User: The target is a DUF3263 domain-containing protein.

Target sequence: MTASDHDPADRAGDPSDRADDPAPGADPGSEVRALSARELAMLALERRSWAGPGAKERAIREELGLSPVRYYQLLNALIEDERALREDPVTVNRLRRVRAARRGRR

Starting minibinder sequence: SNNFFSDEDEIWDAMLEVVKEIIKVLKKIKSSKETEEALNLLEQIETEGSPIESPGQLAPLLKKILKLLPEKDYKRLSKKIKEIMKKQ

Structure prediction before any mutation:
Amino acid sequence: MTASDHDPADRAGDPSDRADDPAPGADPGSEVRALSARELAMLALERRSWAGPGAKERAIREELGLSPVRYYQLLNALIEDERALREDPVTVNRLRRVRAARRGRR
Amino acid sequence: SNNFFSDEDEIWDAMLEVVKEIIKVLKKIKSSKETEEALNLLEQIETEGSPIESPGQLAPLLKKILKLLPEKDYKRLSKKIKEIMKKQ
Repeated sequence: MTASDHDPADRAGDPSDRADDPAPGADPGSEVRALSARELAMLALERRSWAGPGAKERAIREELGLSPVRYYQLLNALIEDERALREDPVTVNRLRRVRAARRGRR
Repeated sequence: SNNFFSDEDEIWDAMLEVVKEIIKVLKKIKSSKETEEALNLLEQIETEGSPIESPGQLAPLLKKILKLLPEKDYKRLSKKIKEIMKKQ
């Protein structure tokens, strides 16, 4: 070890290094962190039915303060988050199936 | 019957062709924070898929993005979206 120790992934020989993939689904604290209020609200919004093509977009703006483009960027990341899967597996699995079905089917 | 499933998939595929056209235009125009966010999202939809559950939810999103484009492209692609959505 050099005089400046602490580098976890590229340290040779450190015990933490020996646990070669301590599987950072992030650190353990990340795995237990609850979703943010916004992330919970996004999942709740995805559980709702929408009467017309503009209704969801309006709810995104009015309830979350997000543009539709930003919302779907965040939703894409959210449905791959293990915390979201743990919080609402029915919704997250449904959205993952939708995305898989629409992934470059051609 | 299979027409419901088949029709929606065909509509979705036609909308993906509009997505590809929007991407091409976005790459040619002056970049802004808004055009970069739109491009990132559309490229993700094209290559990785989308959690957007129906063409009916995709259409208003695309119409918002079209407002970033030159007027000629906006009018042409808005018309394509409208025609595709008539096929339900």

Reply: Every structure and outcome here is predicted by a model rather than measured in an experiment.

User: In the first trial, what happens if the binder takes Ile52 to Thr, Pro55 to Gln, Pro60 to Leu and Ile65 to Thr?

Reply: The predicted effect is strongly negative. Originally, Ile52 rests on target Tyr72, Pro60 on target Pro53 and Ile65 on target Val69, while Pro55 grazes target Arg102. The variant cannot be placed reliably. Polar threonines may weaken the nonpolar packing, but no single mutation can be blamed. The start remains the template, the design on which the next trial builds.

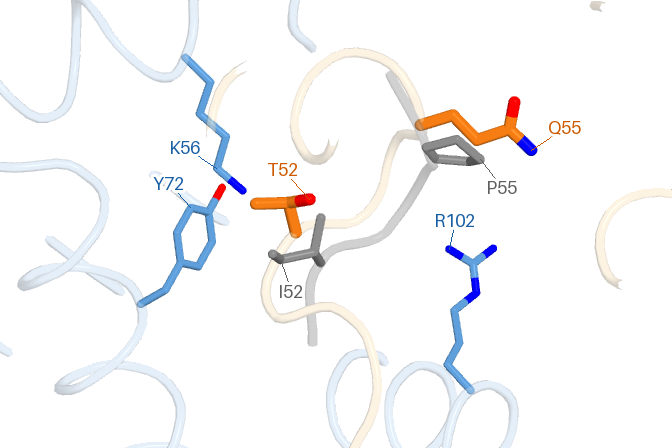
Ile52 to Thr and Pro55 to Gln on the earlier pose, with old side chains gray, new ones orange, and target Lys56, Tyr72 and Arg102 blue. Here and below, any dashes link polar atoms that lie close in one sampled model; a bond that most other predictions lack is treated as absent in the text.

User: What about Trp12 to Asp, in the binder's first helix?

Reply: It is far inferior by the score. Tryptophan lies against target Arg102, which aspartate hardly reaches, and binder Glu8 loses its salt bridge to that arginine. A new contact between binder Glu37 and target Arg70 does not compensate. A broad ring seems more useful here than an opposite charge.

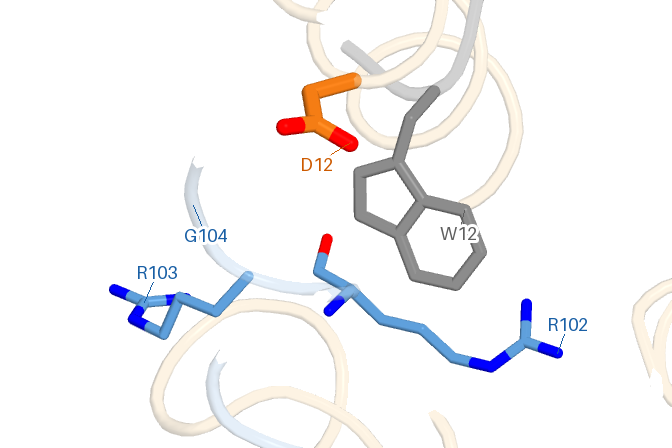
Trp12 to Asp on the new pose, with target Arg102, Arg103 and Gly104.

User: And Thr47 to Lys, in the second helix?

Reply: This variant is superior by the score and becomes the template. Both side chains only brush target Arg103, so the contacts do not explain the gain.

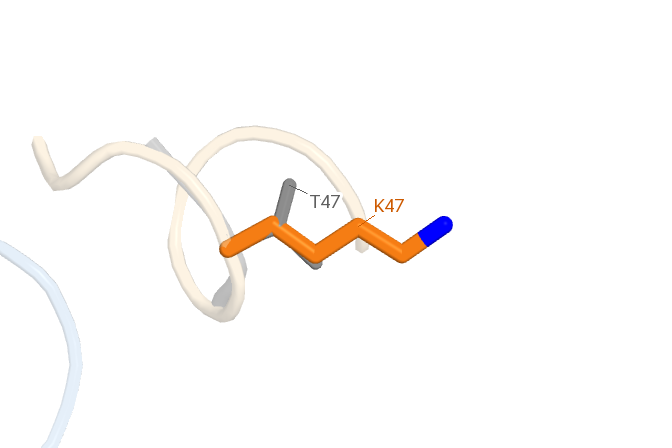
Thr47 to Lys, with no target residue near enough to draw.

User: How does Glu37 to Lys fare, in the same helix?

Reply: Its predicted effect is large and negative. The backbone of Glu37 hydrogen-bonds to target Gln73, whereas the lysine variant has no dependable pose. Reversing the charge could be unfavorable near this arginine-rich target, though that is only an inference.

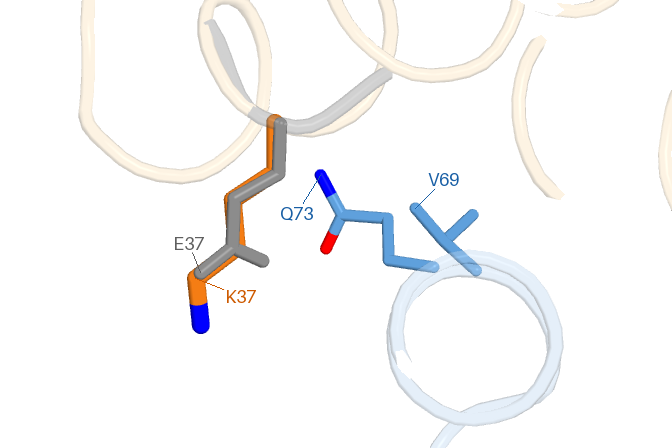
Glu37 to Lys on the earlier pose, beside target Val69 and Gln73.

User: What does Asp9 to Ser do in the first helix?

Reply: By the score, it is far inferior. In the template, Asp9 forms a salt bridge with target Arg102. Neutral serine cannot supply that charge pairing, which may be why the complex is no longer confidently modelled.

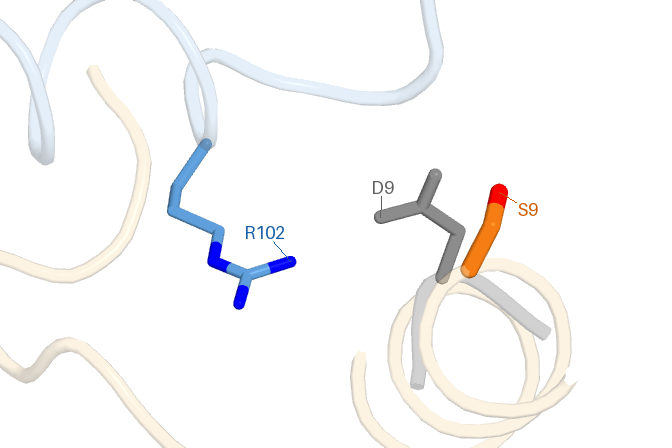
Asp9 to Ser on the earlier pose, beside target Arg102.

User: Suppose the binder combines Glu17 to Ala, Ile52 to Val, Glu53 to Arg and Lys64 to Arg?

Reply: The combination has a strongly negative predicted effect, and its placement is uncertain. Beforehand, Glu17 has no steady partner, Ile52 meets target Tyr72, and Lys64 meets target Glu57. Glu53, in the loop, forms a salt bridge with target Arg94 and lies against target Leu95 and Val98. An arginine there might repel Arg94, but this trial does not isolate it.

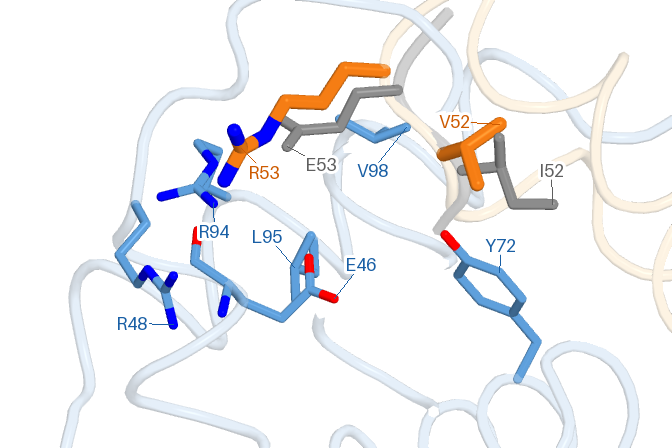
Glu53 to Arg and Ile52 to Val on the earlier pose, with target Glu46, Tyr72, Arg94, Leu95 and Val98.

User: What follows from Leu41 to Met, in the second helix?

Reply: The result is far inferior by the score. Leucine nestles against target Val69, Tyr72 and Gln73, while methionine keeps only Val69. Hydrogen bonds also disappear from binder Glu37 and Asn40 to target Gln73, and from binder Gln57 to target Lys56. A branched side chain probably fills this patch better than a flexible, unbranched one.

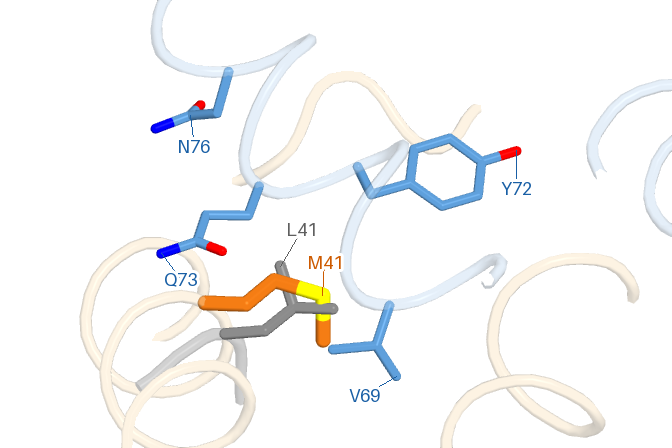
Leu41 to Met among target Val69, Tyr72, Gln73 and Asn76.

User: And Gln44 to Phe, a turn further along?

Reply: The predicted effect is positive, so Phe44 joins the template. Glutamine's hydrogen bond to target Asn76 gives way to a ring lying against target Asn76 and Arg99. The backbone of binder Ile52 gains a hydrogen bond to target Arg102, although binder Asp9 loses its salt bridge and Asn40 its hydrogen bond. The broader packing plausibly outweighs those losses.

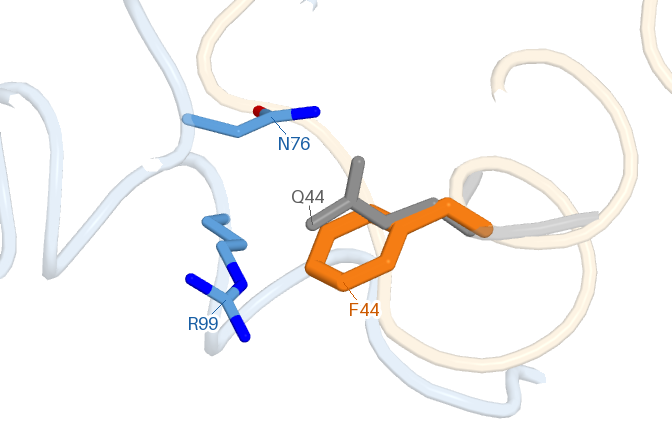
Gln44 to Phe beside target Asn76 and Arg99.

User: Back in the first helix, what about Trp12 to Phe?

Reply: That is inferior by the score. The smaller ring still contacts target Arg102, perhaps covering it less fully. Binder Asp9 regains its salt bridge, but Ile52 loses its backbone bond to that arginine, and binder Pro60 comes away from target Glu57.

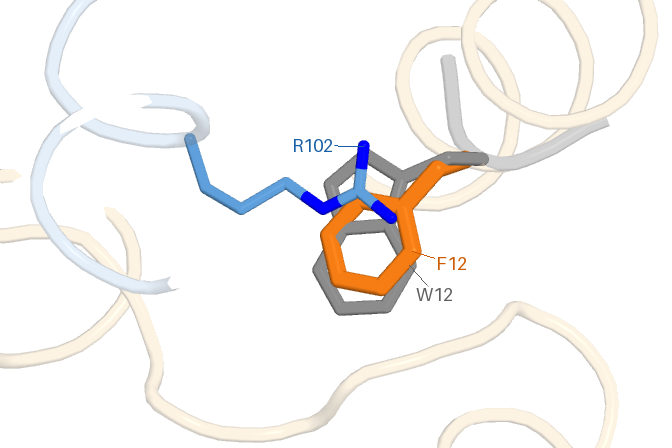
Trp12 to Phe next to target Arg102.

User: What happens with binder Glu37 to Val?

Reply: A large negative effect is predicted. Valine only skims target Val69 and Gln73, the backbone bond to Gln73 is gone, and binder Leu41 also loses touch with Gln73. New salt bridges from binder Glu8 and Asp9 to target Arg102 do not rescue it. Since lysine also fares badly, glutamate may help seat this helix, beyond simply avoiding positive charge.

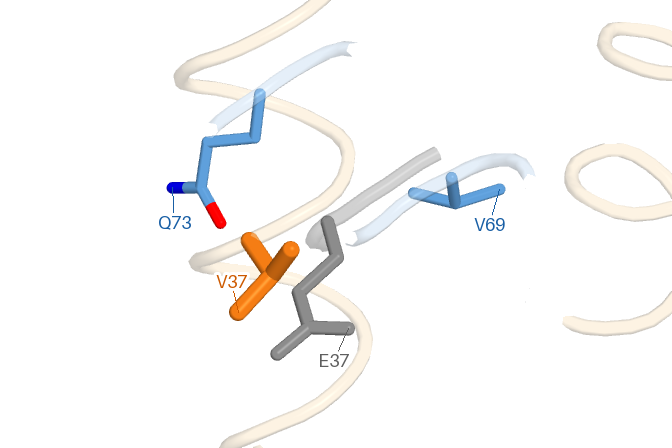
Glu37 to Val near target Val69 and Gln73.

User: And Ile52 to Ala, in the binder's loop?

Reply: Alanine is far inferior by the score. It still reaches target Tyr72, but binder Ser50 loses its backbone hydrogen bond with target Arg99, and binder Pro51 trades target Leu75 and Ile79 for Tyr72 and Asn76. Isoleucine's bulk appears to hold the loop in position.

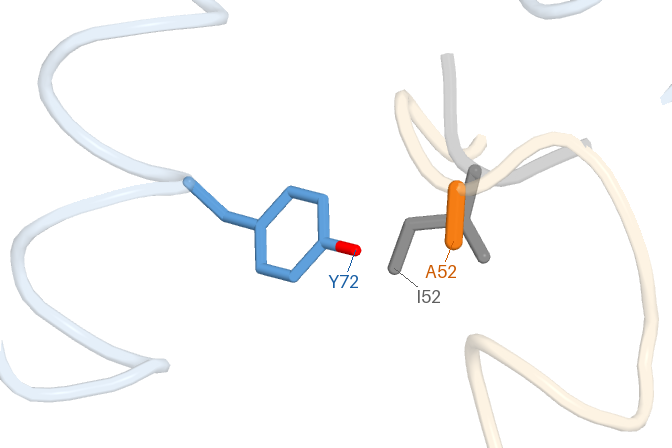
Ile52 to Ala beside target Tyr72.

User: How about Trp12 to Phe, Leu16 to Glu, Pro60 to Met and Lys64 to Val together?

Reply: Together they are superior by the score, and all enter the template. In the third helix, Pro60 touches only target Glu57, whereas the longer Met60 spans target Pro53, Glu57 and Pro68. Val64 keeps lysine's contact with Pro68. Phe12 stays on target Arg102, which position 16 now grazes. Binder Asp9 recovers its salt bridge to that arginine, while Ile52 and Glu53 lose their backbone bonds to it. Phe12 alone is unfavorable, so the gain presumably involves the others, with Met60 a plausible but unproven contributor.

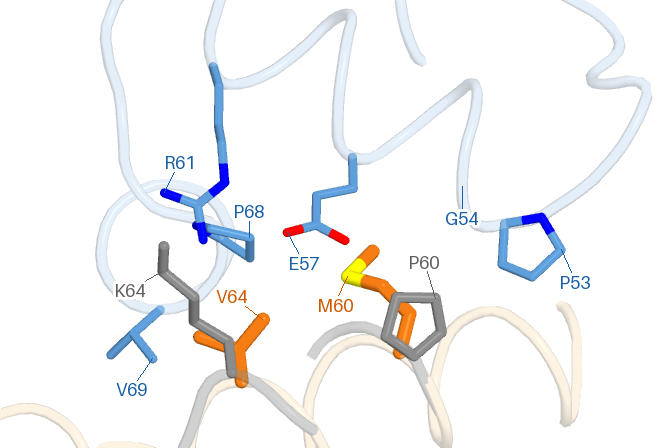
Pro60 to Met and Lys64 to Val, with target Pro53, Glu57, Arg61 and Pro68.

User: What does Glu48 to Asp do in the second helix?

Reply: The predicted effect is about neutral, and the template keeps Glu48. Either acid makes only glancing contact with target Arg99 and Arg103, so shortening it seems to cost little.

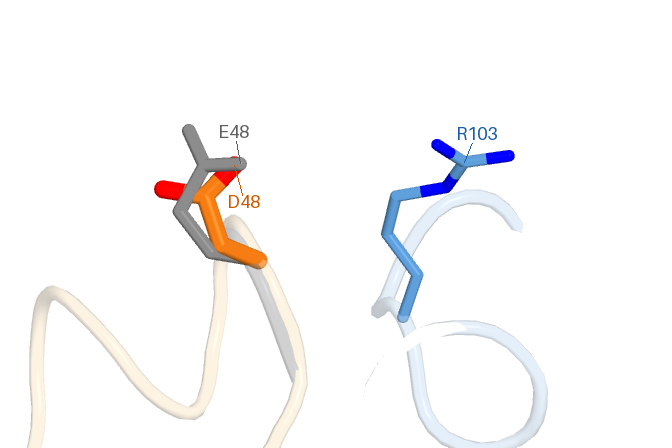
Glu48 to Asp near target Arg103.

User: And binder Leu41 to Ile?

Reply: It is roughly level by the score, so Leu41 stays. Isoleucine loses target Val69 but holds Tyr72 and Gln73, and binder Asn40 regains its hydrogen bond to Gln73. Set beside methionine, this suggests that reaching Tyr72 and Gln73 matters most here.

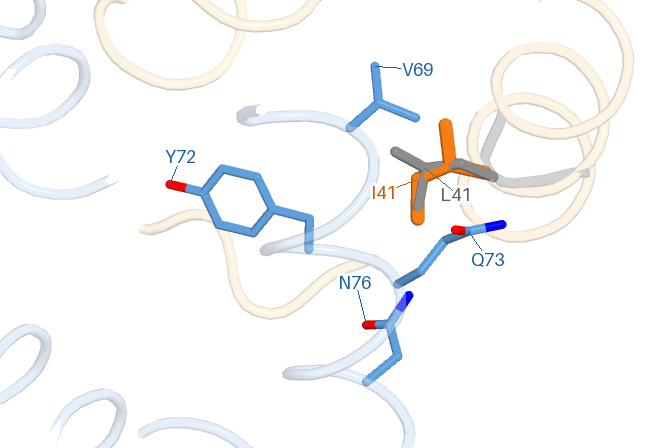
Leu41 to Ile among target Val69, Tyr72, Gln73 and Asn76.

User: What about Ile52 to Tyr in the loop?

Reply: Here the predicted effect is strongly negative. Contact with target Tyr72 persists, but binder Asp9, Ser50 and Gln57 lose their polar links to target Arg102, Arg99 and Lys56, respectively. Both a smaller and a larger residue thus break the Ser50 bond, suggesting that the loop needs a close fit.

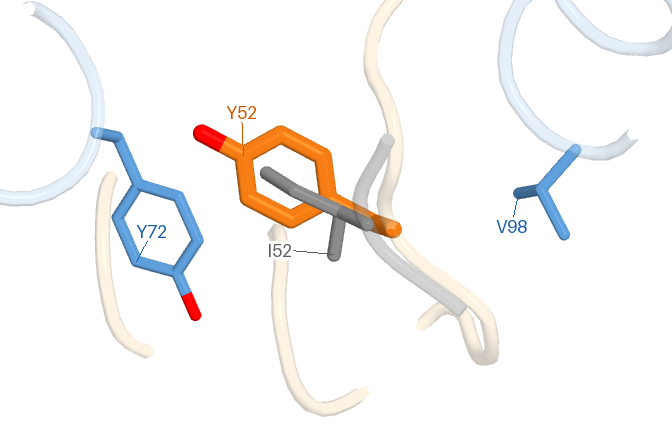
Ile52 to Tyr with target Tyr72 and Val98.

User: How does binder Lys47 to Ile compare?

Reply: The score is essentially unchanged, and Lys47 remains. Isoleucine, like lysine, scarcely meets target Arg103. The earlier gain over threonine therefore seems not to require a positive charge.

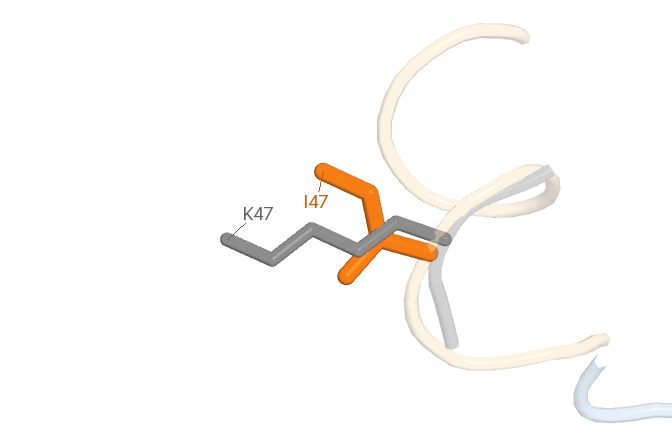
Lys47 to Ile, with no target residue close enough to show.

User: What if the binder takes Pro51 to Ala, Ile52 to Met, Glu53 to Gln and Met60 to Tyr?

Reply: That set is inferior by the score. Ala51 only brushes target Leu75, Ile79 and Leu95, where proline sits snugly, while Met52 keeps target Tyr72. Gln53 replaces the salt bridge to target Arg94 and the like-charge approach to target Glu46 with hydrogen bonds. Tyr60 meets target Gly54 and Glu57 but leaves Pro53 and Pro68. Binder Ser50 and Gln57 also lose their hydrogen bonds. Looser loop packing may contribute, but the mutations cannot be separated.

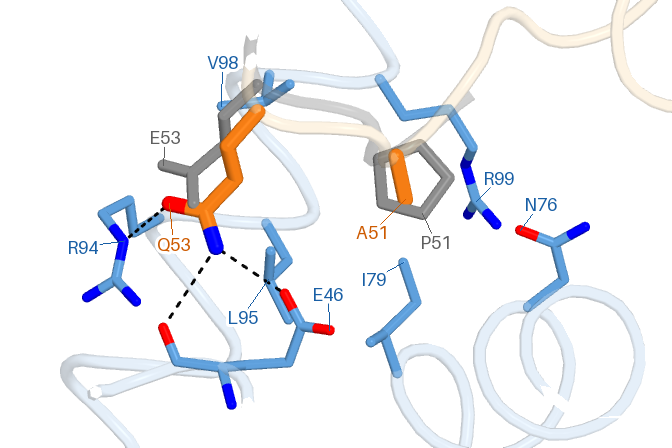
Glu53 to Gln and Pro51 to Ala, with target Glu46, Ile79, Arg94, Leu95 and Arg99.

User: And Glu37 to Leu, Ser50 to Glu, Pro51 to Arg and Leu61 to Lys?

Reply: Their predicted effect is strongly negative, and no trustworthy pose emerges. In the template, Glu37 and Ser50 bond through their backbones to target Gln73 and Arg99. Pro51 occupies its nonpolar patch, and Leu61 rests on target Pro68, Val69 and Tyr72. Putting charges on those greasy surfaces is probably costly, though no mutation is tested alone.

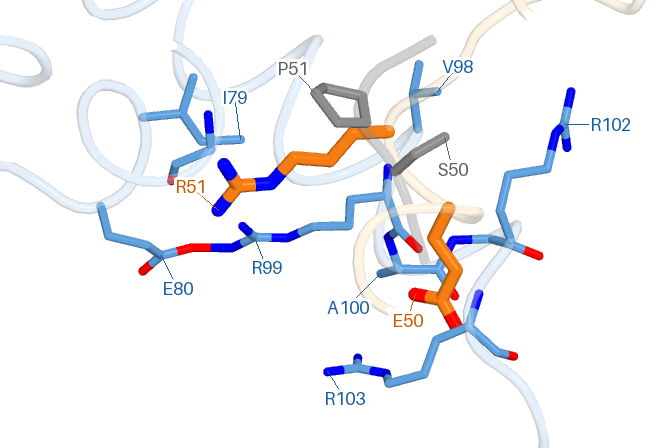
Pro51 to Arg and Ser50 to Glu on the earlier pose, with target Asn76, Ile79, Arg99 and Arg102.

User: Which design comes out best overall?

Reply: The current template, which is far superior to the start by the score and has a confidently predicted interface. It carries Thr47 to Lys, Gln44 to Phe, Trp12 to Phe, Leu16 to Glu, Pro60 to Met and Lys64 to Val.

Final sequence: SNNFFSDEDEIFDAMEEVVKEIIKVLKKIKSSKETEEALNLLEFIEKEGSPIESPGQLAMLLKVILKLLPEKDYKRLSKKIKEIMKKQ

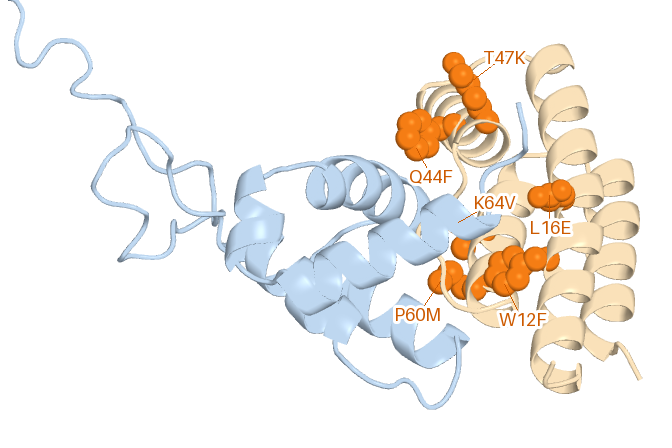
The whole final complex, with the target pale blue, the binder pale orange and side chains that differ from the start as orange spheres.

User: What does this target want from a binder?

Reply: The predictions favor well-fitted nonpolar side chains over target Pro68, Val69 and Tyr72: leucine or isoleucine at binder position 41, isoleucine at 52, and Leu61 and Ile65 alongside. Binder Pro51 covers target Leu75, Ile79 and Leu95, and a phenylalanine at 44 suits target Asn76. Met60 and Val64 are supported only as part of a combination.

Around that core, they favor an acid at binder position 9 and an aromatic ring at 12 for target Arg102, plus glutamate at 37 near target Gln73. The best design also links binder Ser50, Glu53 and Gln57 to target Arg99, Arg94 and Lys56, respectively. Binder positions 47 and 48 allow some variation.

The predictions disfavor removing the acids at 9 or 37, aspartate at 12, methionine at 41, and a much smaller or larger residue at 52. Less certainly, they also argue against positive charges at binder positions 51, 53 and 61.